Reshaping a nanobody against ribosomal protein uL10

The target is uL10, a protein of the large ribosomal subunit, here from Fusobacteriaceae. The site is mostly helical and mixes nonpolar side chains with amides and charged groups.

Target sequence: MATQLKKELVAELVEKISKAQSIVLVDYQGLKVNQETELRKQMRENGAEYLVAKNRLFKIALAEAGIADKFDDLLEGTTAFAFGYADPVTPAKVVYDVEAAQAKANAKAKKTIFTIKGGVLTGKRVEASEVVALAKLPSREQLLSMVLNGMLGPVRKLAYATVAIAEKKEAAAE

Starting nanobody: DVQLQASGGGSVQAGGSLRLSCVASQNILNAYSMGWYRQVPGSQRERVALIVLDMTDYAGSVEGRFTISRDNAKNSIYLQMNNLKPEDSAVYYCRADSSRSYWGQGTQVTVSS

This is the structural model for those sequences.
């Protein structure tokens, strides 16, 4: 039987999942306290949020938010979640850059895990490689300019997905 | 409009040093990531240095020779480049990422043998 506290935590997660334009799932093994504090601050200041939640609660919340994809393989071990509320790309960019910096530190001293597992974009599961590609995209304005100028190729597919998320959010806000 | 203005480029002999500066025209102290990129004609820009939160990262080709730093009071980032090599010759660009991404206009670095 789920406790009332667990029901409240799931409801909070459902609200966050429903508001988010994107979610990045991160496999993590503790940042230093000051780094984690700064990460949470930078996420918040840029219209995003970084938090740790129990995998089982997040799985329930994904289902309740209407996301049909399965996440069992990603929701193992220690998982942190980066929600992009104002912009679908910011959480991916921040996490990608942190992952790169942590990989360097791991090579020198001790292993610290902070790696992209996958994500949610446009209400659908995306793989870690797709999150990395999202993190490497030009600004939203640059992507729109490339589409308007008729540029075609691999970047167009990712740019179209990003624009579609923004258009759906604008339509929903009406 | 926010602009990043990169400066400090120039010509130097191999083994020499240069310090690049990048100053923002407006407050972008909430940028979560700042970095330096370089581009030679005919190639894509490549990132050579990054600050994210309080962490730094460098391209392998510049590791140990380049140092990125940030001065929030001056709204600036810097790239100290030591032991320069001819292959470091490029146009250097600074970049800042917040809810929007901003690029500087670049500064030329030329290293002669």
């Amino acid at each position: 039987m789920a406790t009332q506290l667990k029901k409240e935590l799931v409801a909070e997660l459902v609200e966050k999942i429903s508001k988010a334009q994107s979610i990045v799932l991160v496999d993590y093994q503790g940042l230093k306290v000051n780094q984690e504090t700064e990460l949470r601050k930078q996420m918040r200041e840029n219209g995003a949020e970084y938090l740790v939640a129990k995998n089982r609660l997040f799985k329930i919340a994904l289902a309740e938010a209407g996301i049909a994809d399965k996440f069992d393989d990603l929701l193992e071990g220690t998982t942190a979640f980066a929600f992009g509320y104002a912009d679908p790309v910011t959480p991916a960019k921040v996490v990608y850059d942190v992952e790169a910096a942590q990989a360097k530190a791991n090579a020198k001293a001790k292993k610290t895990i902070f790696t992209i597992k996958g994500g949610v974009l446009t209400g659908k599961r995306v793989e870690a490689s797709e999150v990395v590609a999202l993190a490497k995209l030009p600004s939203r304005e640059q992507l729109l300019s490339m589409v308007l100028n008729g540029m075609l190729g691999p970047v167009r597919k990712l740019a179209y997905a990003t624009v579609a998320i923004a258009e759906k959010k604008e339509a929903a806000a009406e | 409009d926010v602009q990043l203005q990169a400066s400090g480029g120039g010509s130097v002999q191999a083994g020499g040093s240069l310090r690049l500066s990048c100053v923002a025209s407006q407050n972008i102290l909430n940028a979560y990531s700042m970095g330096w990129y370089r581009q030679v004609p005919g190639s894509q820009r490549e990132r050579v240095a990054l600050i994210v939160l309080d962490m730094t990262d460098y391209a392998g080709s510049v590791e140990g020779r380049f140092t990125i730093s940030r001065d929030n009071a001056k709204n600036s980032i810097y790239l100290q480049m030591n032991n320069l090599k001819p292959e470091d010759s490029a146009v250097y660009y600074c970049r800042a990422d917040s809810s929007r991404s901003y690029w500087g206009q670049g500064t030329q670095v030329t290293v002669s043998s």

No affinity measurements lie behind this account: every structure and outcome is a prediction. Each variant is compared with the parent, the best design so far. Numbering runs sequentially along each chain, not by an antibody scheme, and both chains have an Asp97.

Does predicted binding drop with Ser98→Tyr in the binder's CDR3? Prediction: yes, it drops. Serine only grazes target Asn46 and Thr90, and the variant has no reliable pose. There may be too little room for a ring.

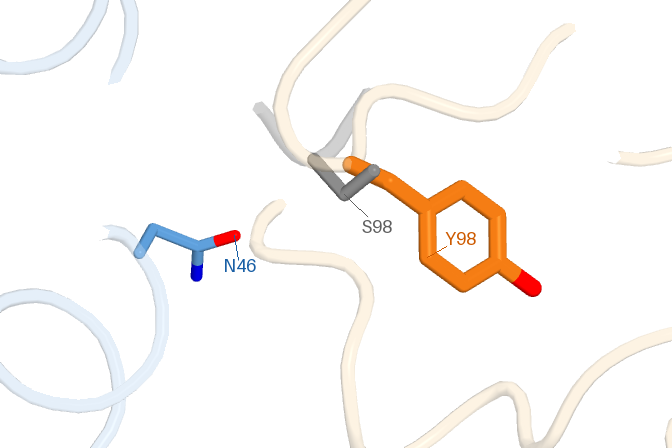
Ser98→Tyr laid onto the parent's pose near target Asn46, with the old side chain gray, the new one orange and target residues blue. Each close-up shows one of several predicted models, with close polar atoms joined by dashes; only those that persist from model to model count as bonds in the text.

Which way does Leu50→Ile in CDR2 move predicted binding? Prediction: downward. Leucine rests against target Asp97, while the isoleucine variant cannot be placed with confidence. Moving the branch nearer the backbone may spoil the fit while offering the aspartate nothing new.

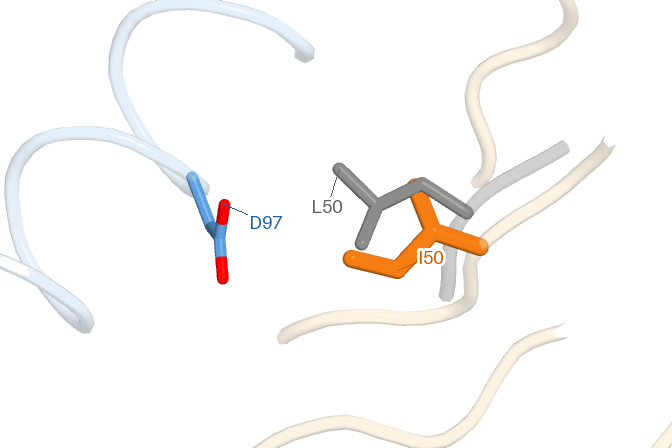
Leu50→Ile beside target Asp97.

Would Asp97→Pro in CDR3 give a firmer modelled hold? Prediction: no, a looser one. The binder's aspartate forms a salt bridge with target Lys93, though it also sits near the like charge of target Asp97. Proline removes the charge and constrains the backbone, and no convincing complex emerges.

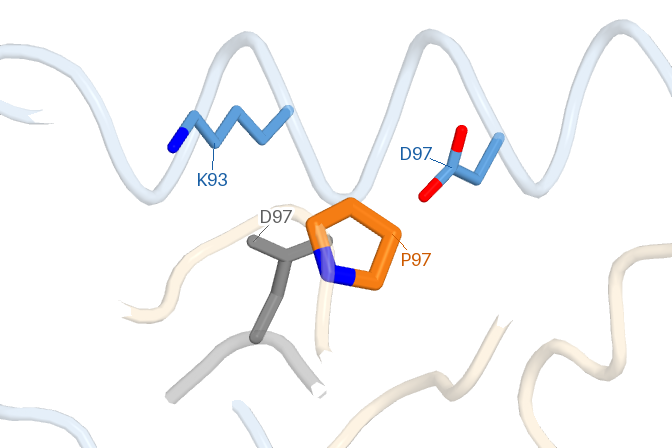
Binder Asp97→Pro laid onto the parent's pose, with target Lys93 and Asp97.

Does binder Asp97→Ile lower predicted binding? Prediction: yes, it does. Isoleucine cannot pair with target Lys93, and the pose is again uncertain. Two different neutral replacements suggest that the salt bridge is worth more than the nearby repulsion costs.

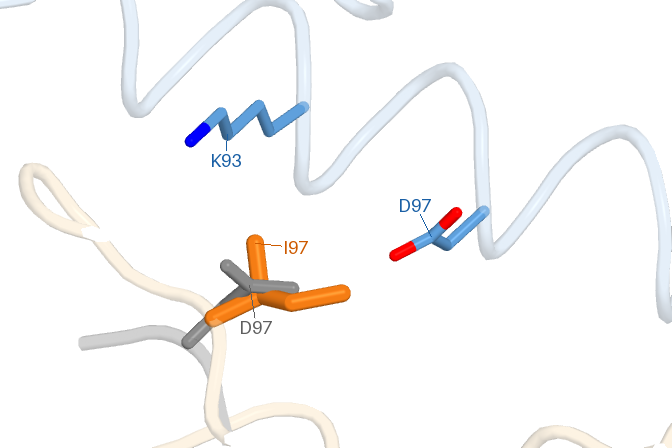
Binder Asp97→Ile laid onto the parent's pose, with target Lys93 and Asp97.

In which direction does Leu53→Glu in CDR2 take computed binding? Prediction: it deteriorates. Leucine nestles among target Glu38, Leu39, Gln42 and Val98, whereas the variant finds no dependable placement. A carboxylate probably suits neither the nonpolar neighbors nor the negative Glu38.

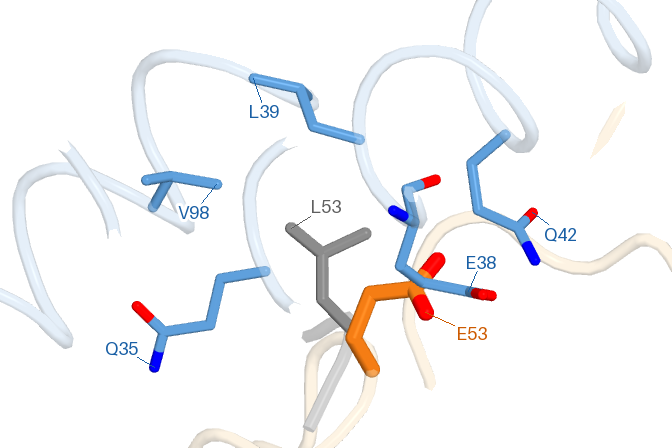
Leu53→Glu laid onto the parent's pose among target Gln35, Glu38, Leu39, Gln42 and Val98.

With Ser33→Phe in CDR1, is the binder expected to hold more firmly? Prediction: no, less firmly. Serine makes a hydrogen bond to target Asp97. Phenylalanine is much larger and has no hydroxyl, either of which could explain why its pose is unresolved.

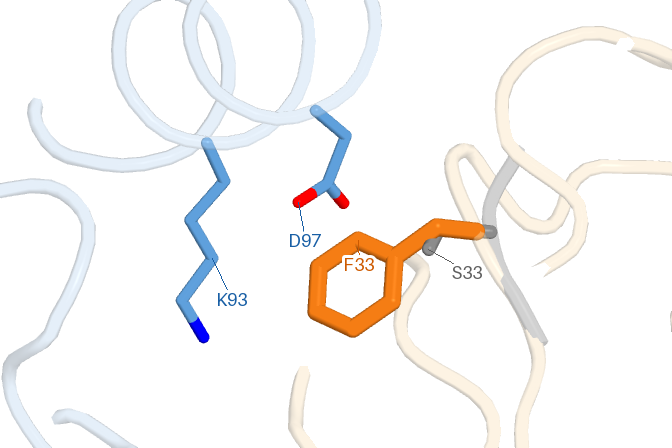
Ser33→Phe laid onto the parent's pose near target Lys93 and Asp97.

Does predicted binding fall with Asp54→Tyr in CDR2? Prediction: yes, it falls. Aspartate hydrogen-bonds to target Asn34 and Gln35 and lies against the latter, while tyrosine yields no trustworthy arrangement. A short acceptor seems better matched to these two amides than a long aromatic group.

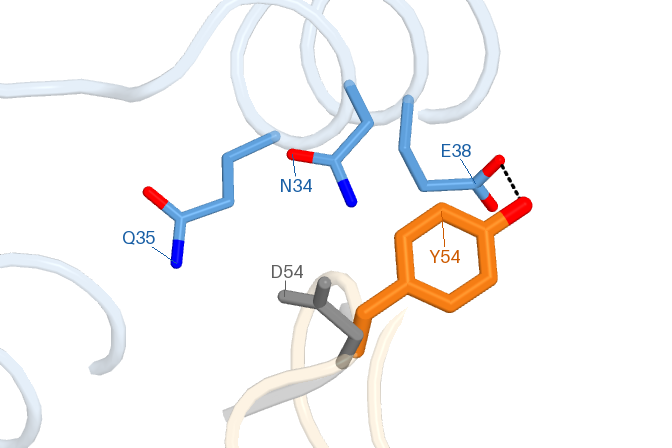
Asp54→Tyr with target Asn34, Gln35 and Glu38.

Where does Asn30→Tyr in CDR1 send modelled binding? Prediction: downward. The parent has a backbone hydrogen bond to target Asn46 here, and the variant's placement is doubtful. Such a bond need not depend on the side chain, so the contacts leave the loss unexplained.

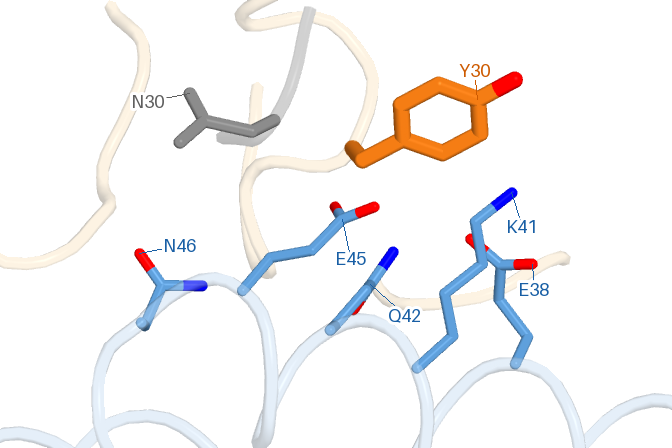
Asn30→Tyr with target Glu38, Lys41, Gln42, Glu45 and Asn46.

Would Leu53→Ser tighten the predicted grip? Prediction: no, it loosens. Serine is small for the space leucine fills between target Glu38, Leu39, Gln42 and Val98, and no clear pose results. Together with the glutamate variant, this suggests a need for nonpolar bulk.

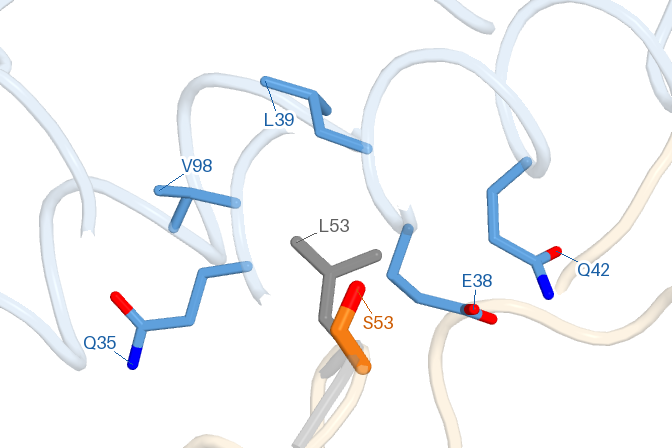
Leu53→Ser laid onto the parent's pose among target Gln35, Glu38, Leu39, Gln42 and Val98.

Does Asp57→Leu in CDR2 reduce computed binding? Prediction: no, it holds about steady. Aspartate touches target Ala101 and forms a salt bridge with target Lys104. Leucine gives up the bridge but lies against Ala100 and Lys104, so nonpolar contact may make up the difference. The parent keeps its aspartate.

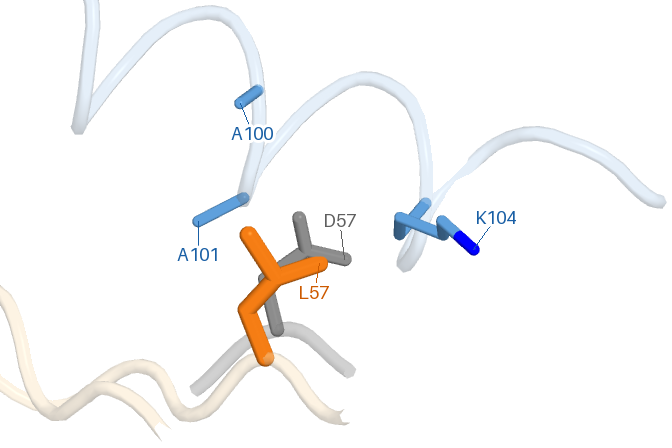
Asp57→Leu with target Ala100, Ala101 and Lys104.

Which way does predicted binding go with Thr56→Val in CDR2? Prediction: down. Threonine only brushes target Ala101, yet trading its hydroxyl for a methyl leaves the complex poorly defined. That faint contact does not account for the result.

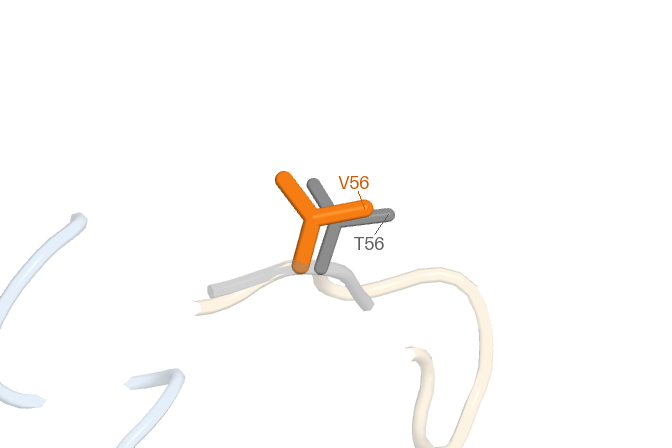
Thr56→Val, with no target residue close enough to draw.

Would Ala31→Val in CDR1 make the modelled hold firmer? Prediction: yes, firmer. Both residues make only glancing contact with target Gln42, so the interface offers no direct explanation, though valine might help settle the loop. This variant becomes the parent.

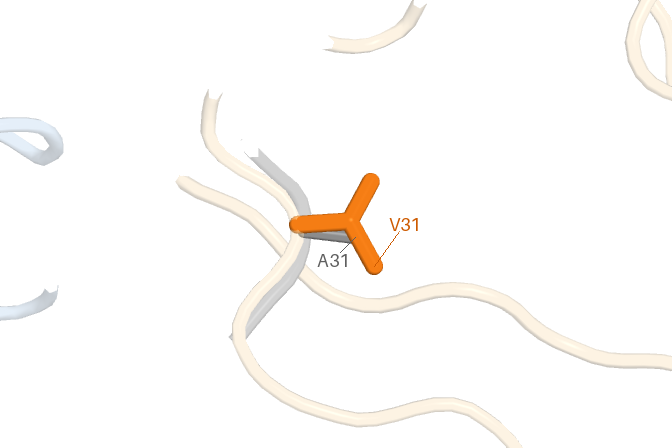
Ala31→Val, with no target residue close enough to draw.

Does predicted binding drop with Tyr32→Val in CDR1? Prediction: yes, steeply. In the parent, tyrosine spreads across target Gln42, Lys93 and Val94, while the valine variant has no credible pose. Valine is probably too short to span that surface.

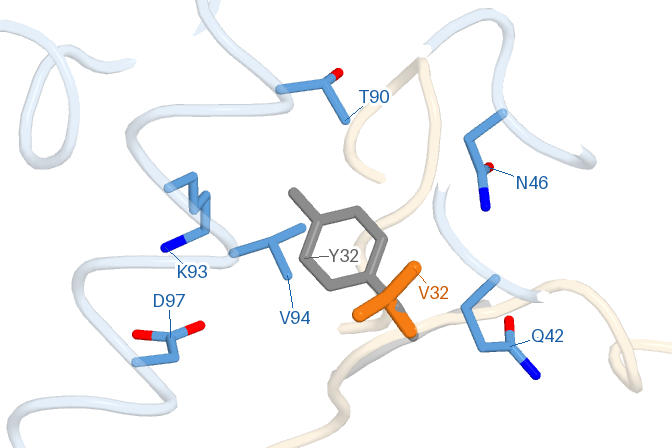
Tyr32→Val with target Gln42, Asn46, Thr90, Lys93, Val94 and Asp97.

How does Val52→Ile in CDR2 shift computed binding? Prediction: sharply downward. Valine fits against target Asp97 and Val98. With just one more carbon, the binder can no longer be positioned reliably, which suggests a very tight space.

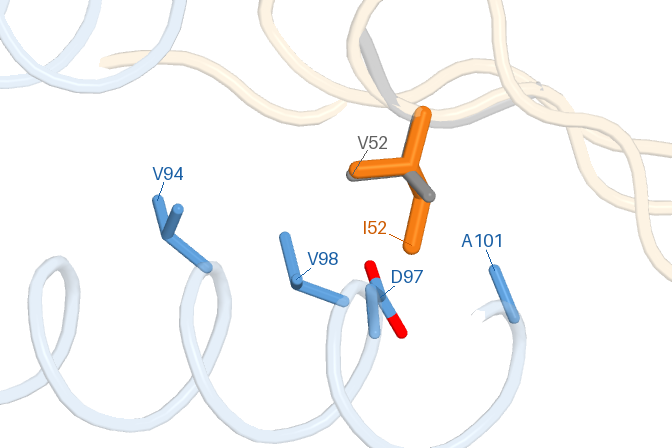
Val52→Ile laid onto the parent's pose near target Val94, Asp97, Val98 and Ala101.

With Leu50→Arg in CDR2, is a firmer hold expected? Prediction: yes, far firmer. Where leucine merely leans on target Asp97, arginine forms a salt bridge with it. Complementary charge, which neither leucine nor isoleucine supplies, is the likely benefit.

The pose also shifts, so the bridge may not be the whole story. Binder Tyr32 gains packing against target Asp97, binder Val52 against target Ala101, and binder Asp57 against target Lys104. Meanwhile the binder's framework Arg47 loses its own bridge to target Asp97, and binder Leu53 and Met55 lose their packing against target Gln42 and Val98, respectively. Arg50 joins Val31 in the parent.

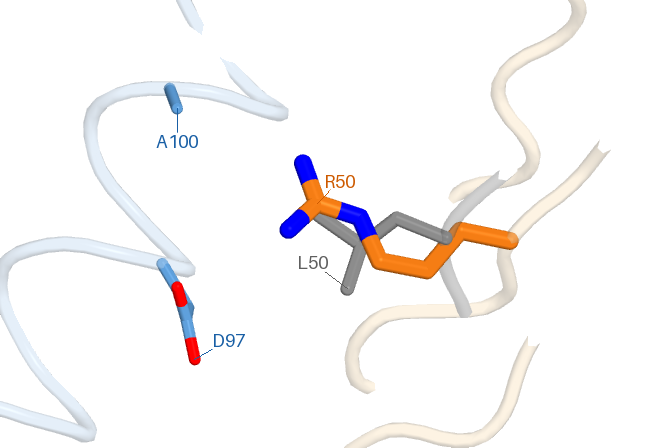
Leu50→Arg with target Asp97 and Ala100.

Does Leu29→Asn in CDR1 weaken predicted binding? Prediction: no, it climbs. Leucine scarcely reaches target Gln42 and Glu45. With asparagine, a backbone hydrogen bond to Gln42 appears, although binder Tyr32 stops packing against target Lys93. The gain may reflect how the loop sits more than any contact of the new side chain. Asn29 is carried forward.

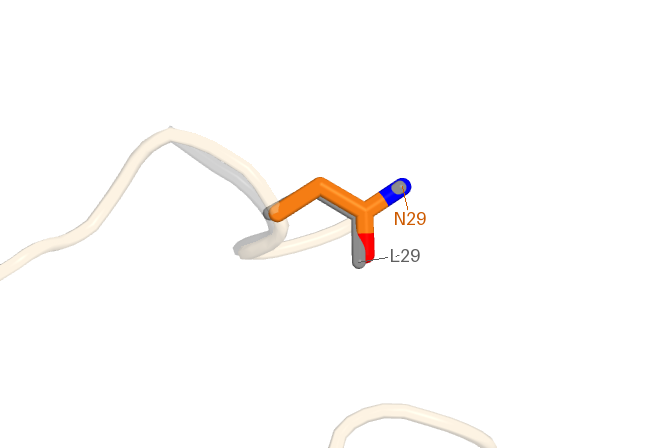
Leu29→Asn, with no target residue close enough to draw.

On this parent, which way does Ser98→Tyr in CDR3 move modelled binding? Prediction: a long way down. Ser98 now has a backbone hydrogen bond to target Lys93. Tyrosine loses it and only skims target Asn46 and Lys93, while binder Arg95 ends up near the like charge of that lysine. The ring plausibly pushes CDR3 out of position.

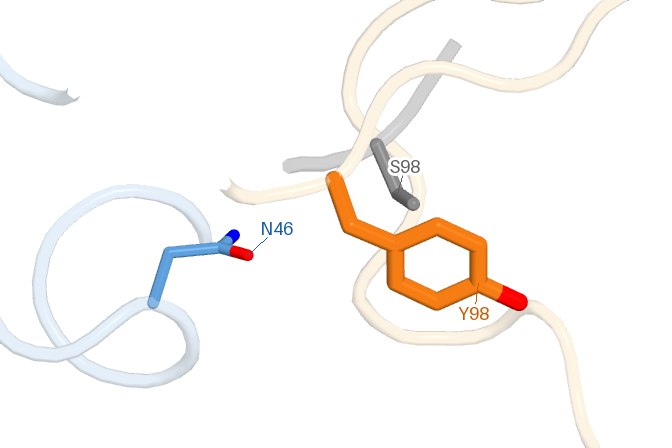
Ser98→Tyr near target Asn46.

Would Asn29→Pro in CDR1 strengthen the predicted hold? Prediction: no, it weakens. Proline keeps the backbone hydrogen bond to target Gln42, and binder Asn30 gains packing against target Asn46, but binder Tyr32 loses its own backbone bond to Gln42. Proline's rigidity may disturb the loop a few residues along. Asn29 stays.

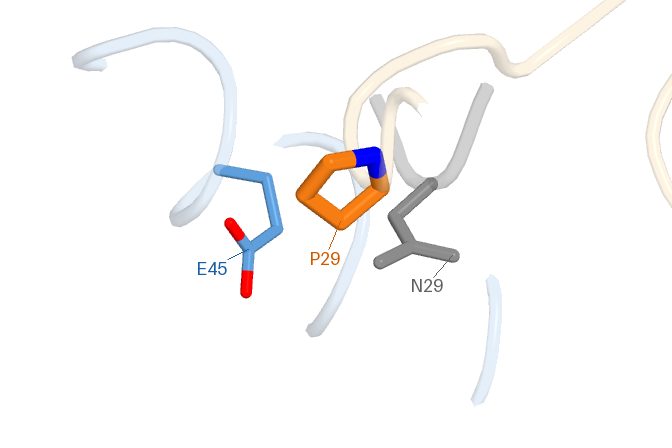
Asn29→Pro near target Glu45.

The best design combines Leu29→Asn, Ala31→Val and Leu50→Arg. It is predicted to bind far better than the starting nanobody, and its interface is modelled with confidence.

Final sequence: DVQLQASGGGSVQAGGSLRLSCVASQNINNVYSMGWYRQVPGSQRERVARIVLDMTDYAGSVEGRFTISRDNAKNSIYLQMNNLKPEDSAVYYCRADSSRSYWGQGTQVTVSS

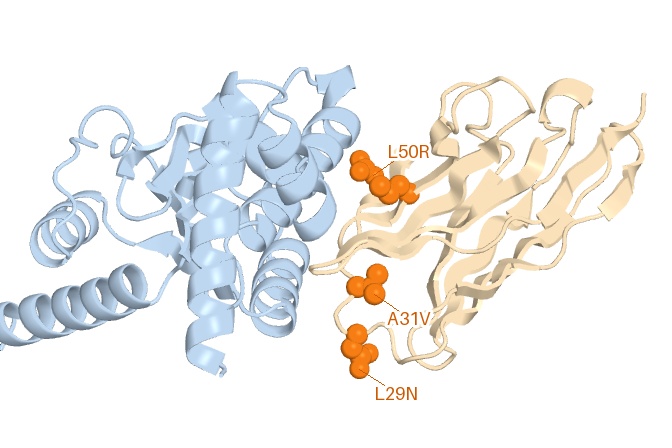
The final complex, with the target pale blue, the binder pale orange and the side chains of Asn29, Val31 and Arg50 as orange spheres.

What does this target want from a binder? The predictions favor opposite charges for two target residues: Asp97, met by binder Arg50, and Lys93, met by binder Asp97. A salt bridge to target Lys104 looks less important, since leucine does about as well as aspartate at binder position 57.

They also favor closely sized packing. On the binder, that means a broad aromatic Tyr32 across target Gln42, Val94 and Asp97, a compact Val52 against target Asp97, Val98 and Ala101, and a nonpolar Leu53 beside target Leu39 and Val98. Around this core they favor hydrogen bonds, from a short Asp54 to target Asn34 and Gln35, and through backbone links joining CDR1 and CDR3 to target Gln42, Asn46 and Lys93. Binder Asn29 and Val31 may help by shaping their loop.

The predictions argue against large aromatics at binder positions 30, 33, 54 and 98, proline at 29, isoleucine at 50 or 52, and valine at 32 or 56. They likewise disfavor a polar residue at 53 and the loss of the negative charge at 97.